The target is an Hsp20/alpha crystallin family protein from Aphanocapsa feldmannii, one of the small heat shock proteins. The site considered here spans its helical N-terminal region and nearby beta strands.

Target sequence: MLALRTSAFDLFEHLEQELARVERVPAAEIRETDEAFLLTLELPGIPRNAIEIKATDRRLVVTAERKAPAEKDGLRSEFRYGTWSRSFSFGKGINPEKLEAHHRDGLLAITAPKAEAIRSVTIKVQG

The starting design is a 64-residue minibinder with two helices joined by a loop, and it has no reliable placement on the target.

Starting sequence: MKKENEELIEMLEDLKKKVQEIFREYDNNVDAKGGLSAENRERLYKIYKKVKKALKELKEEENQ

Co-folded model of the target and the binder:
Amino acid sequence: MLALRTSAFDLFEHLEQELARVERVPAAEIRETDEAFLLTLELPGIPRNAIEIKATDRRLVVTAERKAPAEKDGLRSEFRYGTWSRSFSFGKGINPEKLEAHHRDGLLAITAPKAEAIRSVTIKVQG
Amino acid sequence: MKKENEELIEMLEDLKKKVQEIFREYDNNVDAKGGLSAENRERLYKIYKKVKKALKELKEEENQ
């Protein structure tokens, strides 16, 4: 049987590896105008086709994959590979069908228009 | 001379602090600010529980 110290070091290493697999959170800037939320996320080195944006009327989730190089010969890297994800909540609501997104220079810029005010009014037809 | 258990306890305490800081930094109670996904919260919570259990066991052995 392994010594308690040895098995505890194995557990520590395992938990460090699990923590490293937790989705990374990209840094973001958020600006609100009268008509929209403007979000900018730092996603350097991630191609457009590796970025997914999902939204509802009150939430927006960005998911991106930074793939490790397949060939590791001679490679020493401090890059944080894996899944990057960030979610945003909007109290006033957004229009997910009108989202626009552009990816340039390692920045993902998202325009999320605010939800239009929807007002229900009961109207009687006279006739 | 410090025991190897004391060094491991320090490493696990540091890991616990890292997990706690992630929870505090990215709480989802902000309008239009970002937060952690539900999957990330669950993963972090599982890590946190395992770290706490390991710390409790190691500290109980030092009470000998």

All structures and binding outcomes here come from computational prediction, not measurement. Replacements are always in the binder, and target residues are labelled as such.

## Candidate 1

N40Q+R43L+K50I is expected to be a weaker binder than the starting design, which remains the current lead. Helix 2 loses two positive charges, but neither design docks convincingly, so contacts cannot explain the result.

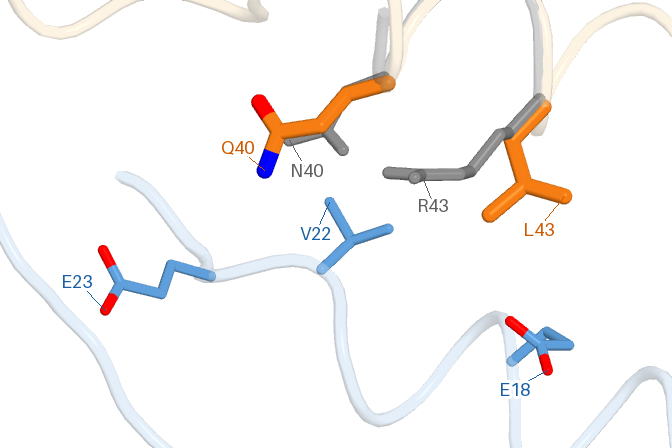
N40Q and R43L near target E18, V22 and E23, with the old binder overlaid on the new pose, old side chains gray, new ones orange and target residues blue. Here and below, any dashes link polar atoms that lie close in one sampled model; only those that persist from model to model count as bonds in the text.

## Candidate 2

L8M+I47Y+K50W also gives a weaker predicted binder. Adding large aromatics to helix 2 and methionine to helix 1 leaves the placement unresolved.

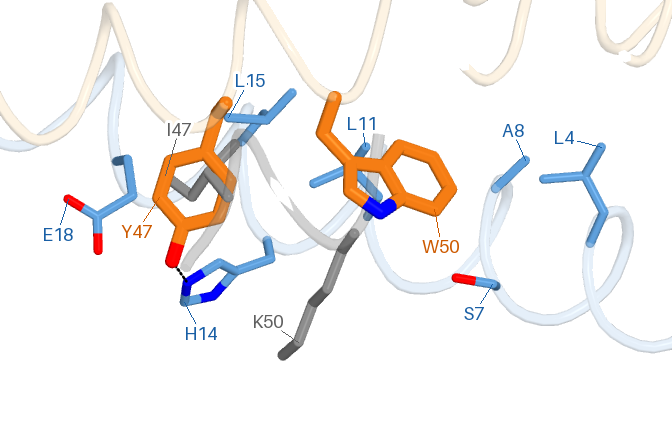
I47Y and K50W near target A8, L11, H14 and L15.

## Candidate 3

With M11L+I22F, expected binding is about unchanged. Both swaps keep helix 1 positions hydrophobic, and no dependable interface emerges.

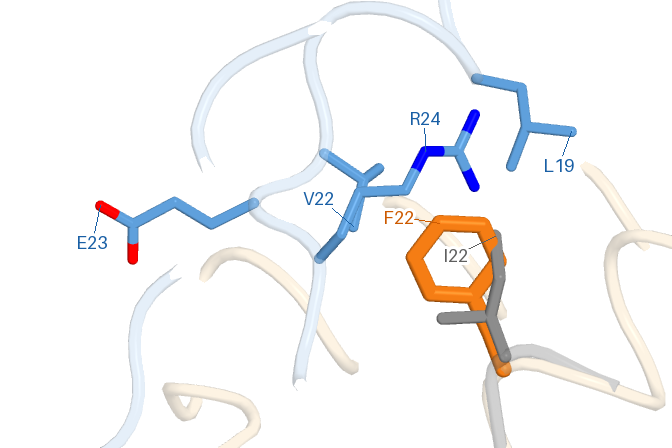
I22F near target L19, V22, E23 and R24.

## Candidate 4

L8Y+I47K+L58M is predicted to bind more weakly. One hydrophobic side chain becomes charged, but the pose is too uncertain to assign a cause.

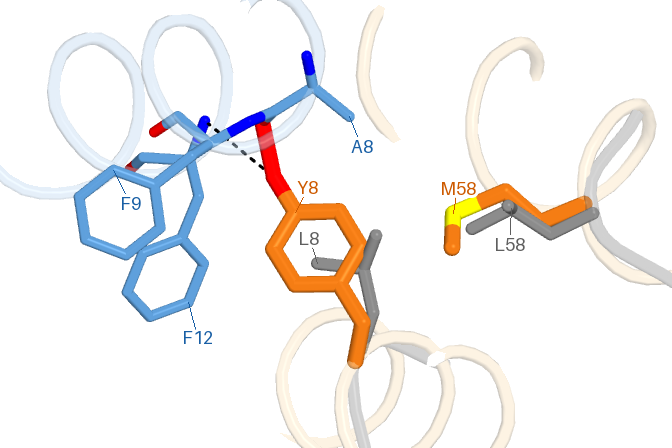
L8Y and L58M with target A8, F9 and F12.

## Candidate 5

L15R+K18F+K33R makes little difference to predicted binding. Moving a positive charge along helix 1 and lengthening one in the loop does not settle the binder.

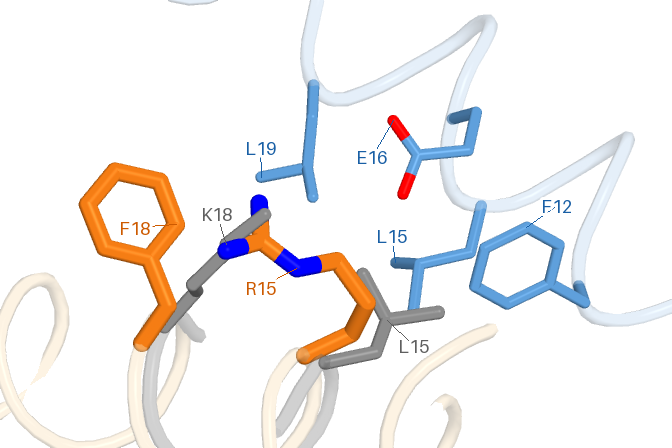
L15R and K18F near target F12, L15, E16 and L19.

## Candidate 6

A weaker binder is expected from K18P+I47T. Proline may disrupt helix 1, although there are no trustworthy contacts to compare.

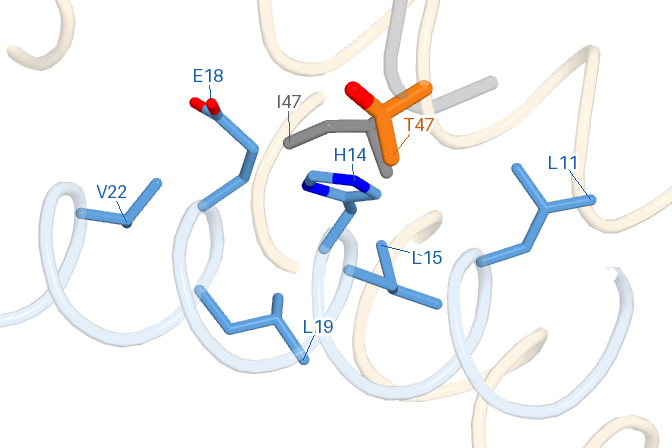
I47T near target L15, E18 and L19.

## Candidate 7

K33S+E39K is expected to bind about as well as the start. These polar swaps bring no clear pose, and the starting design is still the current lead.

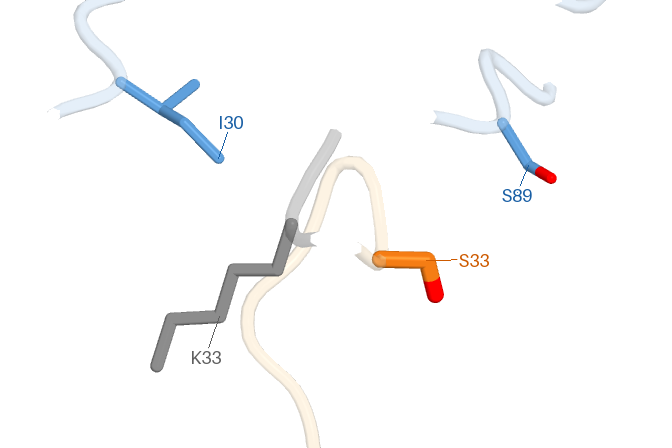
K33S near target I30 and S89.

## Candidate 8

L12F+V51T is expected to be a stronger binder and becomes the current lead. A defined pose appears, with the new phenylalanine resting against target A8, L11 and F12, while binder T51 only grazes target L15. A broad aromatic ring suits this nonpolar helix face, so L12F is the likelier contributor, though it is not tested alone.

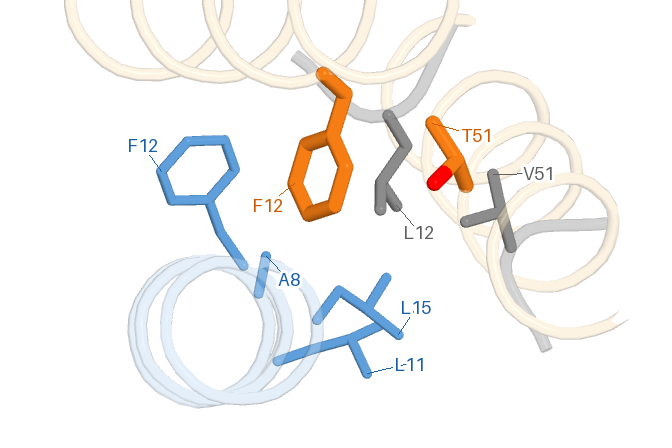
L12F and V51T near target A8, L11, F12 and L15.

## Candidate 9

L8F+I22W+G35A leaves expected binding level with the current lead and is not kept. Binder position 8 still lies against target R5, A8 and F9. The pose shifts: position 22 moves from target L19 to V22 and R24, and position 35 brushes target V25 instead of S87. Binder E25 gains a salt bridge to target R80, but the rearrangement brings no net benefit.

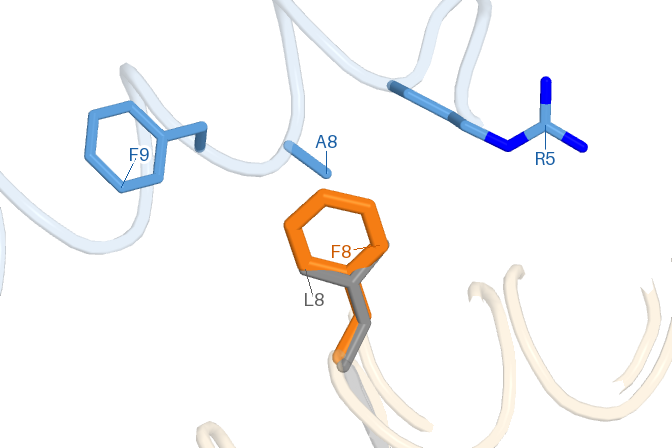
L8F near target R5, A8 and F9.

## Candidate 10

Predicted binding stays much the same with V30F+L44V, so the current lead stands. Binder position 30 loses its glancing contact with target F88 and S89, while the shorter residue at 44 still reaches target V22. Binder V19 gains packing against target L19, perhaps offsetting the lost salt bridge between binder R43 and target E18.

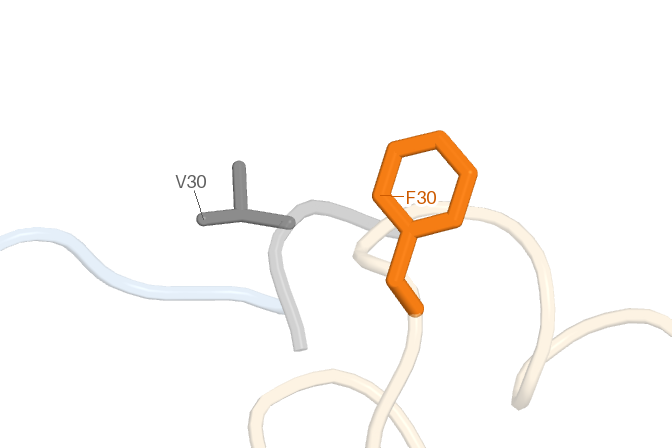
V30F, with no target residue near enough to draw.

## Candidate 11

K18F+R43F is expected to be a far weaker binder. In the current lead, binder K18 pairs with target E16 and binder R43 with target E18. Phenylalanine can form neither salt bridge, and the defined pose disappears. These charges may help orient the binder, but their separate roles are unresolved.

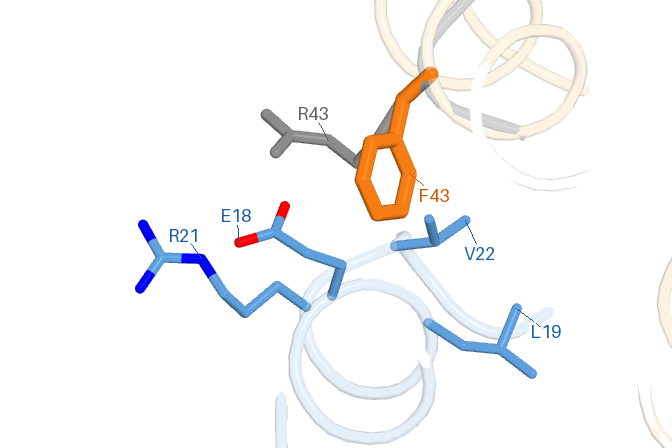
R43F laid onto the earlier pose, near target E18, L19, R21 and V22.

## Candidate 12

K33L+S37T yields a stronger predicted binder, and both replacements are carried forward. Neither old loop residue had a steady contact. Binder L33 now sits against target A28 and makes a backbone hydrogen bond to target R86, while binder T37 skims the surface.

Binder G34 also gains a backbone hydrogen bond to target R86, and binder N40 bonds to the backbone of target E23. The loop appears to become a second anchor, on the strands.

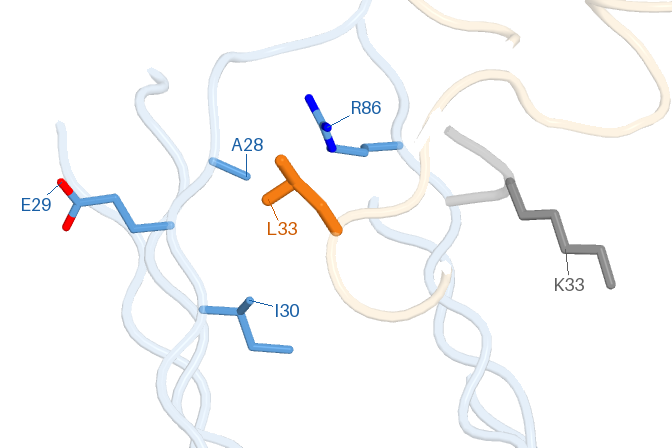
K33L near target A28, E29, I30 and R86.

## Candidate 13

L15I+K18R+I22L is expected to be a far stronger binder and takes over as the current lead. Binder position 15 keeps target F12 and L15 and adds L19. At position 18, lysine had only been packing against target L19, whereas arginine also forms salt bridges with target E16 and E23. Position 22 trades a faint touch on target L19 for packing against V22 and E23.

Arginine's long reach and broad charged tip plausibly suit acids that lie two helical turns apart. Packing changes at the same time, however, so the credit belongs to the set.

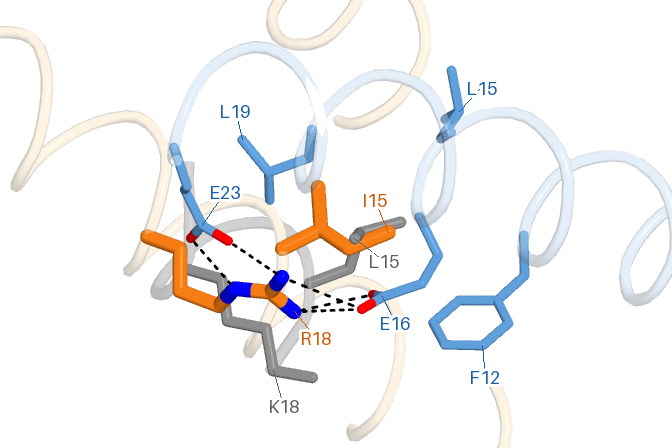
L15I and K18R near target F12, L15, E16, L19 and E23.

## Candidate 14

Far weaker binding is predicted for I15V+T37H. Valine, one carbon smaller, retains target F12 but loses L15 and L19, suggesting an underfilled hydrophobic patch. Histidine at 37 makes only light contact, as threonine did. Binder R18 also loses its salt bridge to target E23, and binder L33 its hydrogen bond to target R86.

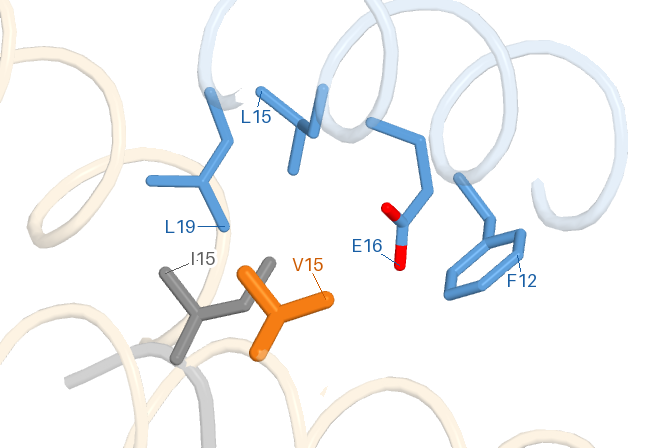
I15V near target F12, L15, E16 and L19.

## Candidate 15

M11R+L33E is expected to be a much weaker binder than the current lead. Binder position 11 keeps target F12 but loses F9. Glutamate at 33 gives up the packing on target A28, E29 and I30 and the backbone bond to R86, merely brushing target S89. Charge seems poorly suited to these packing roles, even though binder D31 gains a salt bridge to target R86.

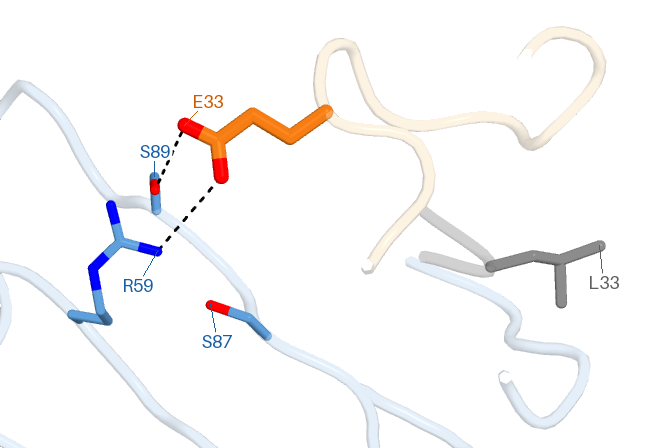
L33E near target R59, S87 and S89.

## Candidate 16

With E4Q+R18I, the expectation is again a far weaker binder. Glutamine at 4 loses the salt bridge to target R5. Isoleucine at 18 still meets target L19 but cannot pair with target E16 or E23, and binder I15 loses some packing too. The missing charge pairs are a likely cause, though neither replacement is isolated.

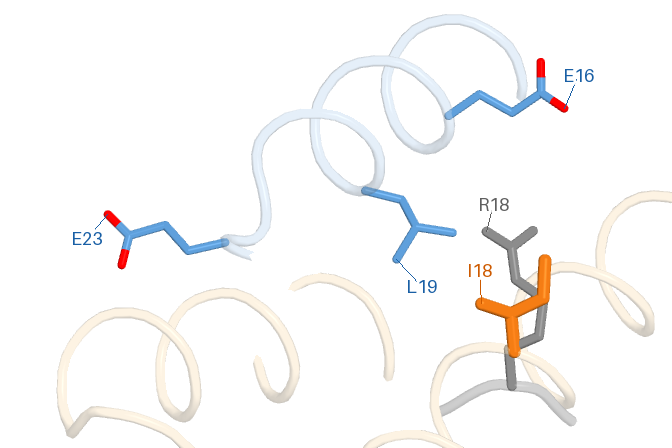
R18I near target E16, L19 and E23.

## Candidate 17

F12L+R43N is predicted to be a weaker binder. Where phenylalanine covered target A8, L11, F12 and L15, leucine reaches only F12. Asparagine at 43 loses the salt bridge to target E18 and scarcely reaches target V22. Both shorter side chains cover less of the target helix, and either could account for the decline.

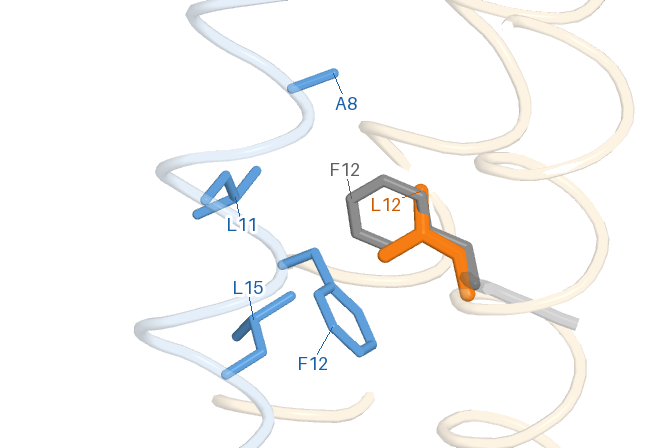
F12L near target A8, L11, F12 and L15.

## Candidate 18

A much weaker binder is expected from I15A+I47Y. Alanine only skims the patch that isoleucine filled. Tyrosine keeps target L15 and E18, loses L19 and adds L11 and H14, and the pose shifts. Extra bulk on helix 2 apparently does not make up for lost volume on helix 1.

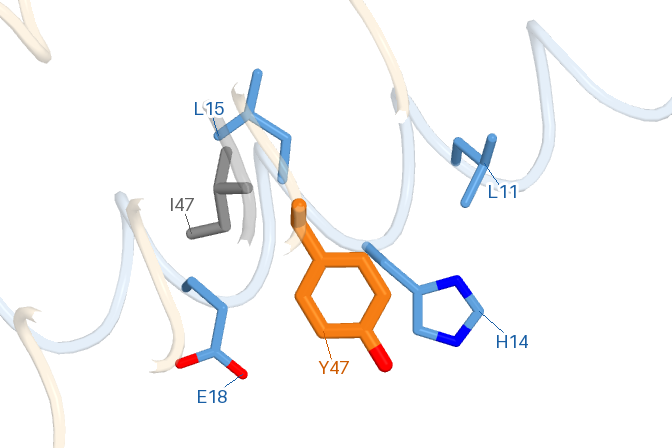
I47Y near target L11, H14, L15 and E18.

## Candidate 19

I15R+L36W is expected to bind far more weakly. Arginine at 15 leaves target F12 and L15 and pairs with target E16, while binder R18 loses its own bridge to that acid, so the arginines may compete. Tryptophan keeps target V22 and adds V25, but binder Y26 loses its contact there.

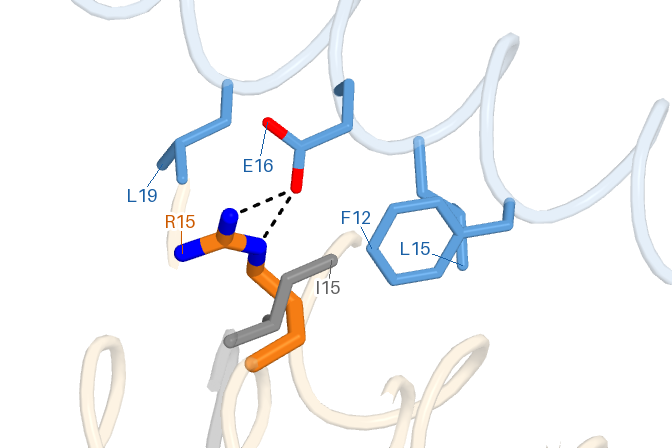
I15R near target F12, L15, E16 and L19.

## The design and its interface

Candidate 13 is the best overall, carrying L12F+L15I+K18R+I22L+K33L+S37T+V51T. It has a confidently modelled interface and is expected to be a far stronger binder than the start.

Final sequence: MKKENEELIEMFEDIKKRVQELFREYDNNVDALGGLTAENRERLYKIYKKTKKALKELKEEENQ

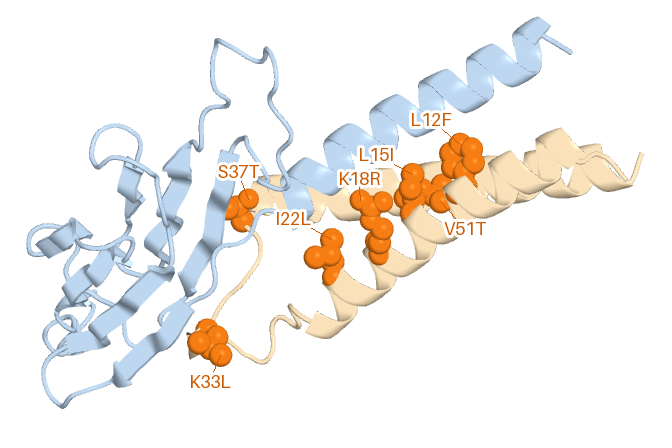
The final complex, with the target pale blue, the binder pale orange and side chains that differ from the start as orange spheres.

The predictions favor a binder that covers the target helix's nonpolar face, from A8 to V22. That means an aromatic ring at binder position 12, a full-sized branched hydrophobe such as isoleucine at 15, and nonpolar support at 11, 22 and 47. Complementary charges border this core: binder R18 meets target E16 and E23, binder R43 meets target E18, and binder E4 meets target R5. In the loop, leucine at 33 packs against the target's strands while its backbone bonds to target R86.

Because replacements come in groups, the case for any single position is an inference. Within that limit, the predictions argue against shrinking binder positions 12 or 15, putting a charge at 11, 15 or 33, and removing the charges at 4, 18 or 43.